Phosphoglycerate mutase is the glycolytic enzyme that interconverts 3-phosphoglycerate and 2-phosphoglycerate. The site addressed here lay mostly toward its C-terminal end, where an alanine-rich helix, several loops and an acidic helical patch came together.

Target sequence: MPKLVLVRHGQSEWNEKNLFTGWVDVRLSETGQKEAKRAGELLKEAGINVDVLHTSKLSRAIQTANIALDAADQLYVPVKRSWRLNERHYGALQGKDKAQTLEAYGQEKFQIWRRSFDVPPPKIDPKDEYSQVGDRRYADVDPAVVPLTESLALVIDRLLPYWQDEIAGDLLAGKVVLIAAHGNSLRALVKHLDNISDEDIAGLNIPTGIPLVYELDENLKPTKPSYYLDPEAAAAGAAAVAAQGQKK

Starting nanobody: QVQLQESGGGSVQAGGSLKLSCAASGRSFSLYSIGWFRQAPGQDREFVATIFRFGVPVYADSVKGRFTISRDNAKNTGYLQMNSLKPEDTAVYYCAATFLLIYGVDAPYKYWGQGTQVTVSS

Predicted complex (target, then binder):
């Protein structure tokens, strides 16, 4: 039976500072590194032997995967990296303080940009220090598709081809697949796997650093509800995720 | 996308027990967290308990040790076992559902049942 394990990266330096991050390449905080190590310990305790890692082009997801696999004595597993697993691009909001953005634009616009399925934040200036235009990391990507902003709908659109063309192939080959990625990119995948409506997915949250397991049939449909390897930790993290936008 | 209906309410003397059910129709029941709330006449609605989709319960302090929340995904039903009932437990009890990994009166539960009356006499 194909097995898929999802891990949202541990706390980043900019999560700690309550900044919109998106495609800005920041690293894990010390707390995030501890979360990543605990994720690897959980994989080891569960006896999960990973055959292949898929991750994004962003350091915080790569670090999370490397630390987790190292803790599980599986650092050697093959790795595939893709921009298609990157976090949602937050456009002009990248680098902005979340509390100050709420104050400056008001509750209605702030919530639309954070929770709307199909309304992206304002586009970033291509010359902004937090723009990815011209970034060598994406040199093999058509410049026309490097985003200046994204809605969740747009994340789904660029993620699903990678699922269909790369991840699904590994699962159908009988591999145990680990995906280390981001809050919005994992929500896109969870939406697909669990057939969640556009309306319902906007509110779904995924805790950092806790492996979420899917057991799939030969059509890559879940055979039972997905489960966390540490359900108590997932429950404890619930309120912390909800409060992040309110910090001053 | 999910519709909720409570049952199992009624009258009982203090110290007694009741078991409430929250029957869900629609797809994706196993993806929701199920919460129980109650509201007495003239009072604000208060949080009673929640059970996350992965089975971890959370209880309000006022009911810890007396109430047990559970779920049966095969039957699309959540349950609230209420033991050692007190007159102050008298209220209309509502079940609610959310995709959010959050709980309590401040959580935005999207789907609500119509409520079932529980009356505890002294």
């Amino acid at each position: 039976m194909p097995k898929l394990v999802l891990v949202r990266h541990g706390q980043s330096e900019w999560n700690e500072k309550n900044l919109f991050t998106g495609w800005v390449d920041v690293r894990l905080s010390e707390t995030g590194q501890k979360e990543a190590k605990r994720a690897g310990e959980l994989l080891k305790e569960a006896g999960i032997n990973v055959d292949v890692l898929h991750t994004s082009k962003l350091s915080r997801a790569i670090q999370t995967a490397n630390i987790a696999l190292d803790a599980a004595d599986q650092l050697y597993v093959p790795v595939k990296r893709s921009w298609r697993l990157n976090e949602r691009h937050y456009g002009a909001l990248q680098g902005k303080d979340k509390a100050q953005t709420l104050e400056a634009y008001g509750q209605e616009k702030f919530q639309i940009w954070r929770r709307s399925f199909d309304v992206p934040p304002p586009k970033i200036d291509p010359k902004d220090e937090y723009s990815q235009v011209g970034d060598r990391r994406y040199a093999d990507v058509d410049p026309a598709v490097v985003p200046l902003t994204e809605s969740l709908a747009l994340v789904i659109d660029r993620l699903l081809p990678y699922w269909q063309d790369e991840i699904a192939g590994d699962l159908l080959a009988g591999k145990v697949v680990l995906i280390a990625a981001h809050g919005n990119s994992l929500r896109a995948l969870v939406k697909h796997l669990d057939n969640i409506s556009d309306e319902d997915i906007a509110g779904l949250n995924i805790p950092t650093g806790i492996p979420l397991v899917y057991e799939l049939d030969e059509n890559l449909k879940p055979t039972k509800p997905s489960y966390y390897l540490d359900p108590e930790a997932a429950a404890a993290g619930a309120a912390a995720v909800a409060a992040q936008g309110q910090k001053k | 996308q999910v519709q909720l209906q409570e049952s199992g309410g009624g009258s009982v003397q203090a110290g007694g027990s009741l078991k409430l059910s929250c029957a869900a129709s629609g797809r994706s029941f196993s993806l929701y967290s199920i919460g129980w709330f109650r509201q007495a006449p003239g009072q604000d609605r208060e949080f009673v308990a929640t059970i996350f989709r992965f089975g971890v319960p959370v209880y309000a302090d006022s009911v810890k040790g007396r109430f047990t929340i559970s779920r049966d995904n095969a039957k699309n039903t959540g349950y609230l076992q209420m033991n050692s009932l007190k007159p102050e437990d008298t209220a209309v009890y509502y079940c609610a559902a959310t995709f959010l990994l959050i709980y309590g009166v401040d959580a935005p539960y999207k789907y609500w049942g119509q409520g079932t009356q529980v009356t505890v006499s002294s």

Residues are numbered sequentially along each chain, not by an antibody scheme. All structures and outcomes were predicted computationally, and none was verified by experiment.

At the start, the nanobody's CDR1 rested on the target's Asp194, Ile196 and Pro225. CDR2 reached Ser226 and the alanine-rich helix, while CDR3 spanned the acidic Glu199 and Asp200, the loop around Asn205 and the far end of that helix. Each step altered the incumbent, the best design up to that point, and was compared with it.

## Step 1: F99R

F99R sharply reduced predicted binding. Phe99 of CDR3 had packed against the target's Ile196 and Asp200, whereas the arginine variant could not be placed reliably. Despite the nearby acid, this position probably needed a nonpolar surface to cover the isoleucine. The starting design remained the incumbent.

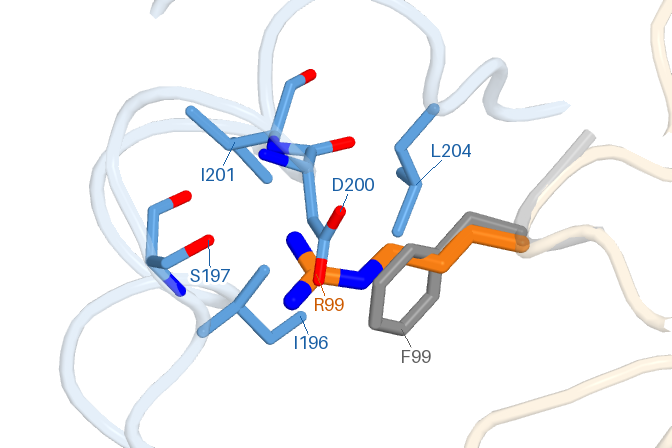
F99R laid onto the earlier pose, with the old side chain gray, the new one orange, and target residues including Ile196 and Asp200 blue. Here and below, any dashes link polar atoms that lie close in one sampled model; the discussion ignores those that don't recur across predictions.

## Step 2: R53Y+I102V

With R53Y+I102V, predicted affinity rose. In CDR2, Arg53 had hydrogen-bonded to the target's Ser226, including its backbone, and Tyr53 retained a bond to that serine. In CDR3, Ile102 had touched the target's Ala242, while the smaller valine met Gly203.

The pose shifted, with the binder's Leu31 replacing Ser30 against the target's Pro225, and its Leu100 moving from Gly203 to Leu204. Neither swap could be credited alone, and both entered the new incumbent.

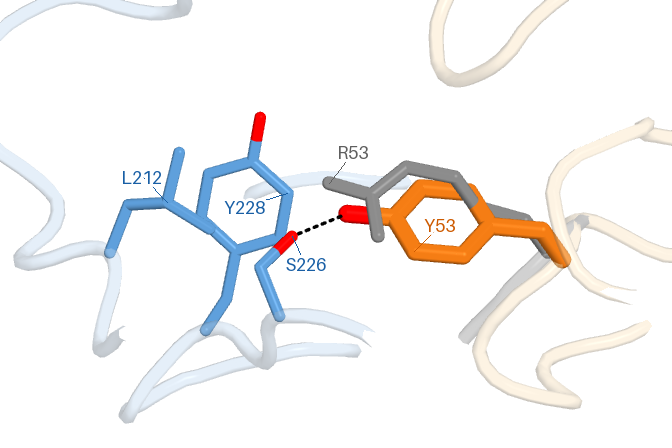
R53Y beside the target's Leu212, Ser226 and Tyr228.

## Step 3: F52A

F52A was predicted to be severely damaging. Phe52 of CDR2 had lain against the target's Ala235 and Ala238, and no dependable pose remained with alanine. Such small target side chains leave an open surface, which presumably took a large partner to cover. The swap was discarded.

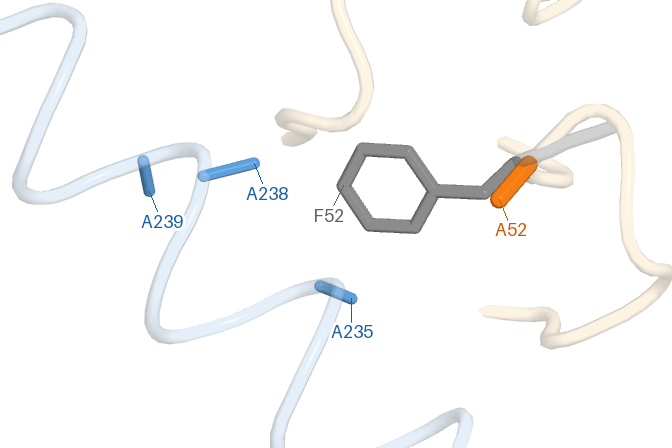
F52A with the target's Ala235, Ala238 and Ala239.

## Step 4: Y32W+F54Y

Predicted affinity fell steeply with Y32W+F54Y. Tyr32 of CDR1 had only grazed the target's Asp200, while Phe54 of CDR2 had nestled among Tyr228, Pro231, Ala234 and Ala235. The variant's placement was uncertain. Either a bulkier ring at 32 or a hydroxyl in the largely nonpolar surroundings of 54 could have been responsible, and neither was kept.

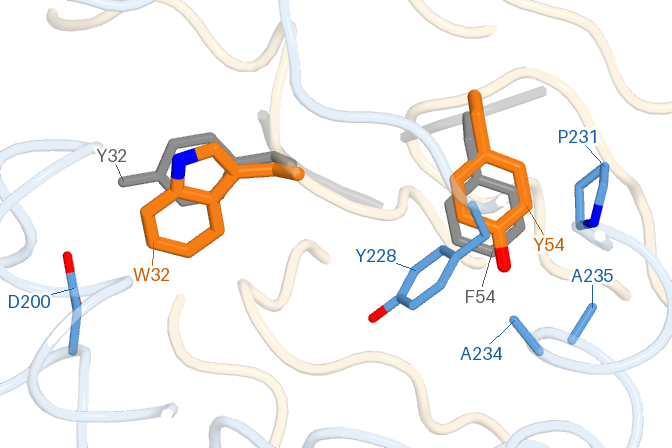
Y32W+F54Y laid onto the earlier pose, near the target's Asp200, Tyr228, Pro231 and Ala235.

## Step 5: S30D+Y53F

S30D+Y53F greatly reduced predicted binding, leaving no trustworthy pose. One swap put a charge on CDR1 where Ser30 had brushed the target's Pro225. The other removed the hydroxyl from the binder's Tyr53, which had bonded to the target's Ser226. This step alone could not separate their effects, and the incumbent stood.

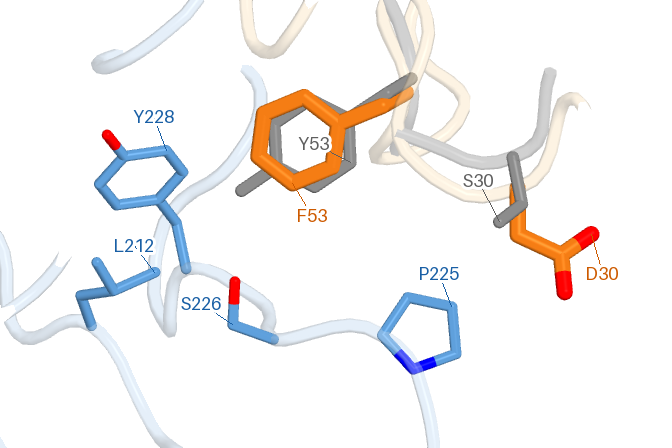
S30D+Y53F with the target's Pro225, Ser226 and Tyr228.

## Step 6: F54H+L100R

F54H+L100R was predicted to be highly damaging. The binder's Phe54 had packed between the target's Tyr228 and the alanine-rich helix, and Leu100 of CDR3 against the target's Leu204. Both swaps put polar groups into nonpolar contacts, so either might explain why no convincing complex emerged. The pair was dropped.

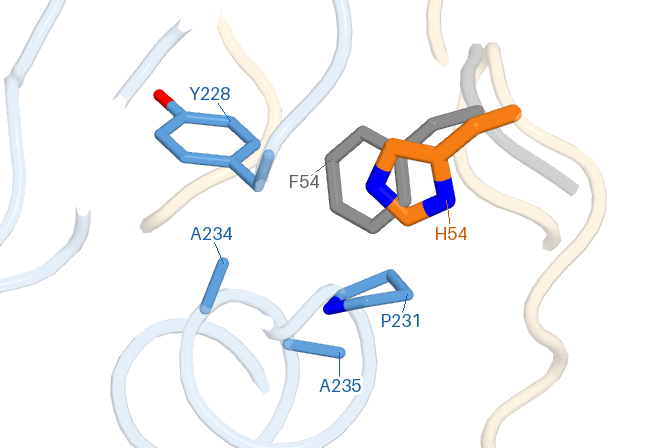
F54H laid onto the earlier pose, among the target's Tyr228, Pro231, Ala234 and Ala235.

## Step 7: Y53F

With Y53F alone, predicted affinity fell heavily and the pose became unreliable. Phenylalanine preserved the ring of the binder's Tyr53 but lacked its hydroxyl, which pointed to the hydrogen bond with the target's Ser226 as an anchor. This swap was enough to account for step 5, leaving the effect of S30D unknown. Tyrosine stayed.

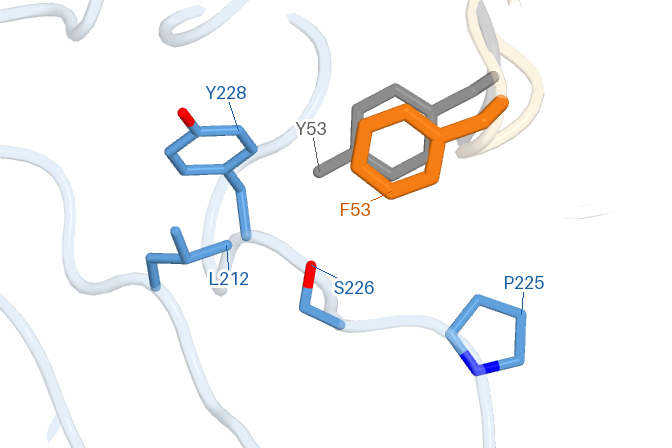
Y53F near the target's Leu212, Pro225, Ser226 and Tyr228.

## Step 8: K110R

K110R improved predicted binding. Lys110 of CDR3 had packed on the target's Glu199 and formed salt bridges with Glu199 and Asp200. Arginine gave up the packing but kept the bridges, and its broad guanidinium group may have suited the adjacent carboxylates better.

As the pose adjusted, the binder's Tyr32 bonded to Asp200, and its Phe99 and Leu100 reached Leu204 and Gly203, respectively. Packing on the target's Asn205, Pro207 and Ala239 receded. This variant became the incumbent.

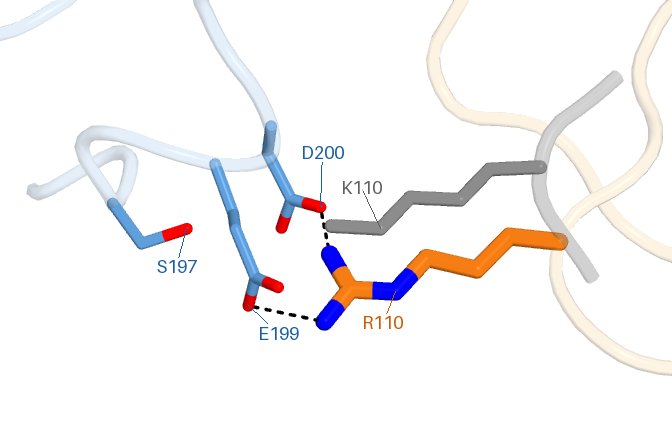
K110R facing the target's Ser197, Glu199 and Asp200.

## Step 9: Y53L+R110Y

For Y53L+R110Y, predicted binding was drastically reduced. Leucine could not reproduce the bond from the binder's Tyr53 to the target's Ser226, and tyrosine lacked the charge that had paired Arg110 with the target's Glu199 and Asp200. No reliable pose was found, and either loss might have sufficed. Both swaps were rejected.

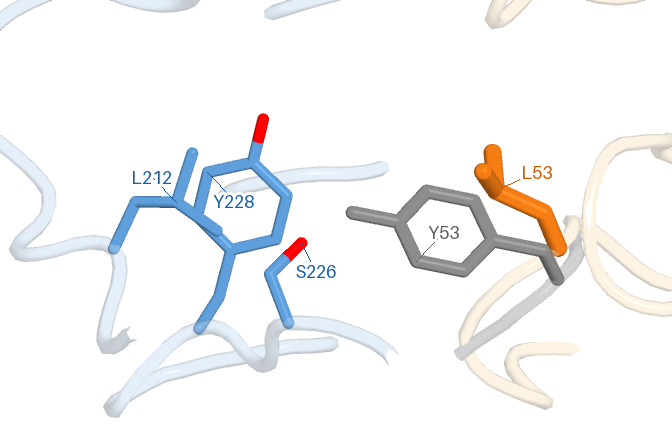
Y53L laid onto the earlier pose, with the target's Leu212, Ser226 and Tyr228.

## Step 10: Y53I

Y53I caused a large fall in predicted affinity. Like phenylalanine and leucine, isoleucine offered no side-chain hydrogen bond to the target's Ser226, and it too gave no credible pose. Only arginine and tyrosine had supported one, suggesting that binder position 53 needed a long side chain with a polar tip. The incumbent was retained.

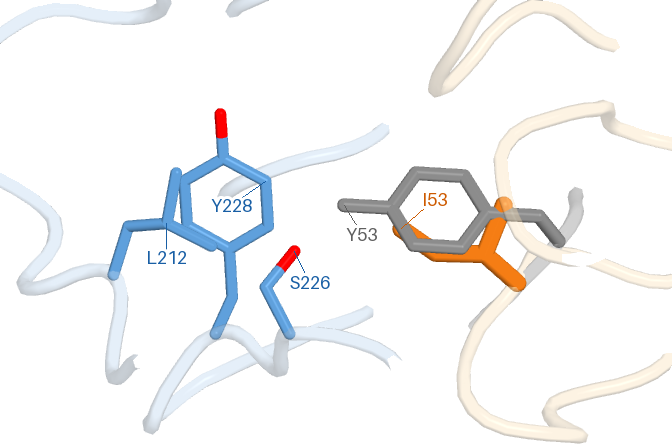
Y53I alongside the target's Leu212, Ser226 and Tyr228.

## Step 11: F52M

F52M was predicted to be strongly damaging. In the incumbent, the binder's Phe52 packed on the target's Ala235, and methionine reached both Ala235 and Ala238. The pose shifted, however, separating the binder's Phe99 from Leu204, Leu100 from Gly203 and Arg110 from Glu199, although Tyr103 and Tyr111 gained contacts.

Together with F52A, this suggested that a rigid ring positioned the nanobody better than a small or flexible side chain. Phenylalanine was kept.

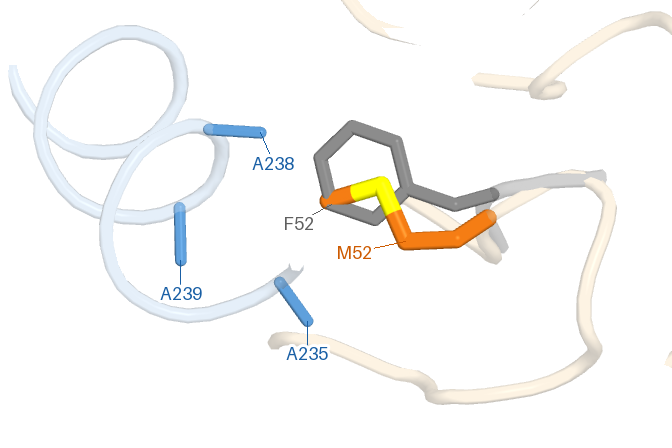
F52M against the target's Ala235, Ala238 and Ala239.

## Step 12: F54I

Predicted binding was greatly reduced by F54I. Isoleucine was still hydrophobic, yet the binder lost its well-defined placement. The flat ring of Phe54 probably fitted among the target's Tyr228, Pro231, Ala234 and Ala235 in a way that a branched chain could not. The swap was set aside.

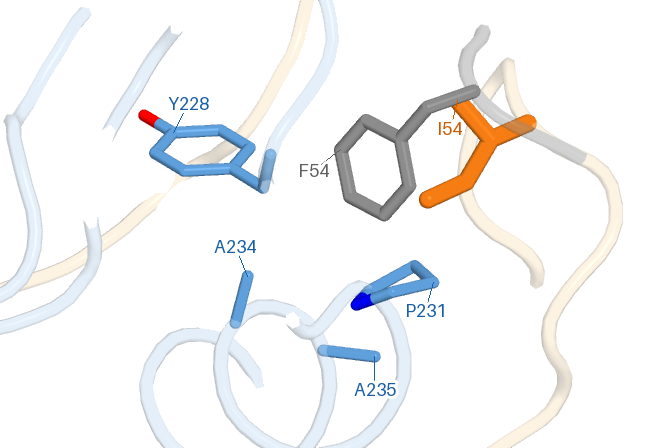
F54I amid the target's Tyr228, Pro231, Ala234 and Ala235.

## Step 13: L101S

With L101S, predicted affinity dropped sharply and no clear pose survived. Leu101 of CDR3 had only lightly touched the target's Leu204, Asn205, Pro207, Tyr228, Ala238 and Ala239. Those faint contacts may together have amounted to filling a hollow, which the small, polar serine would leave open. Leucine remained.

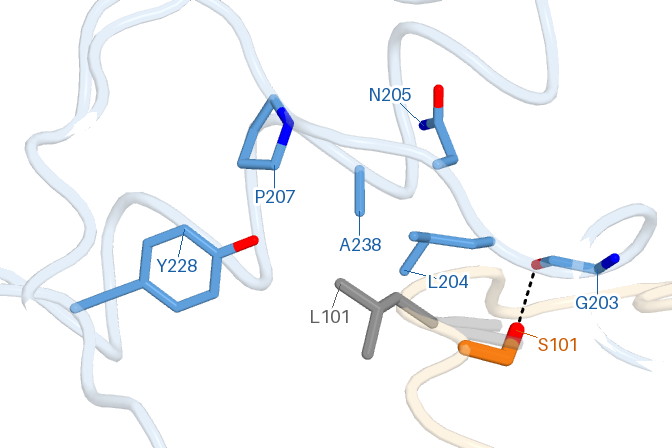
L101S with the target's Leu204, Asn205, Pro207, Tyr228 and Ala238.

## Step 14: G104P

G104P was predicted to be advantageous. Gly104 of CDR3 had made no lasting contact, whereas proline packed on the target's Val241 and may also have stiffened the loop. In the shifted pose, the binder's Tyr111 replaced Tyr32 in bonding to the target's Asp200, and the contacts that Phe99 and Leu100 had gained in step 8 lapsed. Proline was carried into the new incumbent.

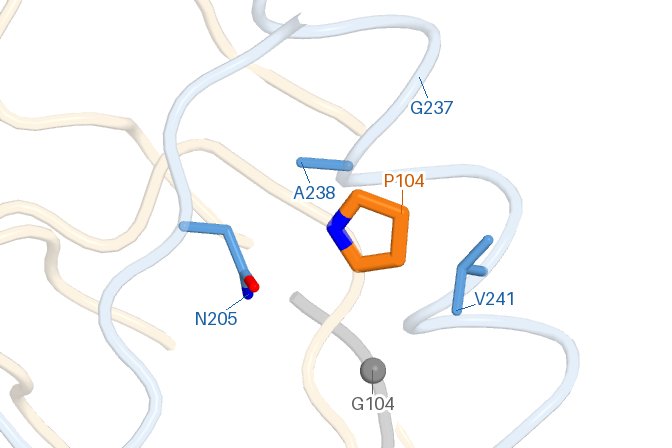
G104P near the target's Asn205, Ala238 and Val241, with the old binder laid onto the new pose.

## Step 15: Y103Q+A107S

Y103Q+A107S reduced predicted binding. Tyr103 of CDR3 had packed on the target's Asn205 and made a backbone hydrogen bond to it, and glutamine kept only the packing. The binder's Ala107 had skimmed the target's Arg115 and Gly203, while serine made no steady contact. The pose also moved, parting the binder's Tyr53 from Pro225. The lost bond was a plausible cause, but the swaps were not tested separately, and neither was adopted.

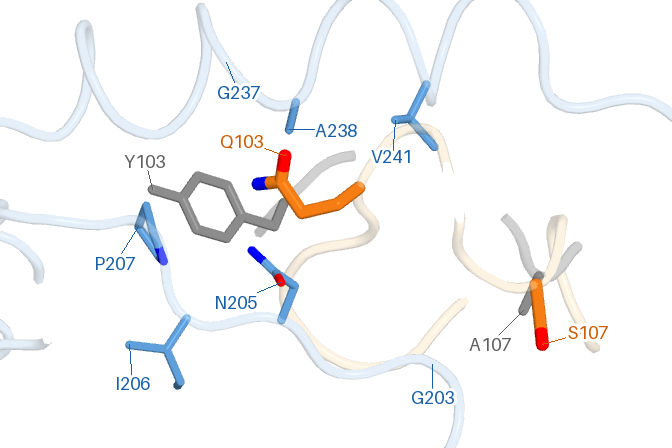
Y103Q+A107S with the target's Gly203, Asn205, Pro207 and Val241.

## Step 16: S28D

S28D led to a steep fall in predicted affinity. Neither serine nor aspartate at this CDR1 position touched the target consistently, and the only change elsewhere was new packing of the binder's Tyr103 on the target's Val241. The contacts did not explain the result. The incumbent held.

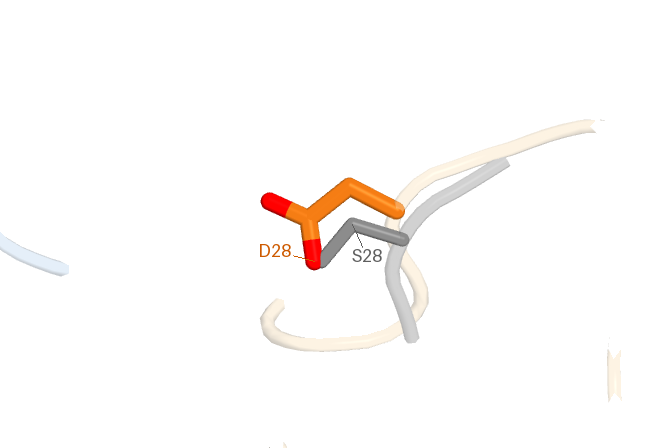
S28D, with no target residue close enough to be drawn.

## The resulting design

The best design came from step 14 and carried R53Y+I102V+K110R+G104P. Its predicted binding was greatly improved over the start, although the modelled interface was only moderately confident.

Final nanobody: QVQLQESGGGSVQAGGSLKLSCAASGRSFSLYSIGWFRQAPGQDREFVATIFYFGVPVYADSVKGRFTISRDNAKNTGYLQMNSLKPEDTAVYYCAATFLLVYPVDAPYRYWGQGTQVTVSS

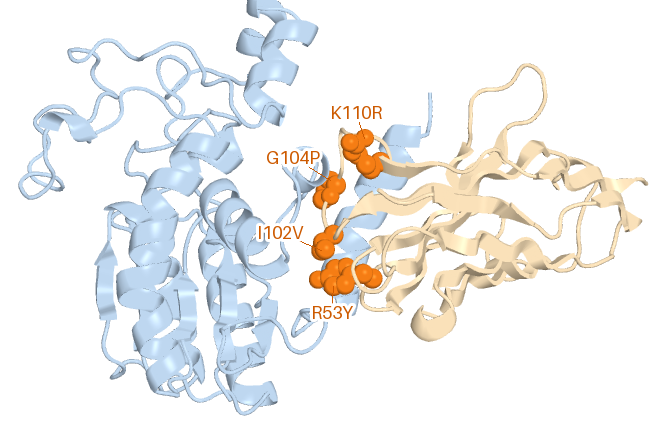
The whole final complex, with the target pale blue, the binder pale orange and the side chains that differ from the start as orange spheres.

## What the target asked of a binder

In CDR2, the predictions favored phenylalanines at 52 and 54 against the target's alanine-rich helix and Tyr228, and a hydrogen-bonding side chain at 53 for Ser226, with tyrosine in the best design. In CDR3, they favored phenylalanine at 99 over Ile196, leucine at 101, proline at 104 against Val241, and arginine at 110 facing the acidic patch, chiefly Asp200. The binder's Leu31, Val56 and Leu100 added packing, while Tyr103, Asp106 and Tyr111 hydrogen-bonded to the target's Asn205, Arg115 and Asp200, respectively, though none of these was varied alone.

The predictions argued against replacing the rings at binder positions 52 and 54 with aliphatic side chains, making 53 purely nonpolar, or placing arginine at 99, serine at 101 or, for reasons that remained unclear, aspartate at 28.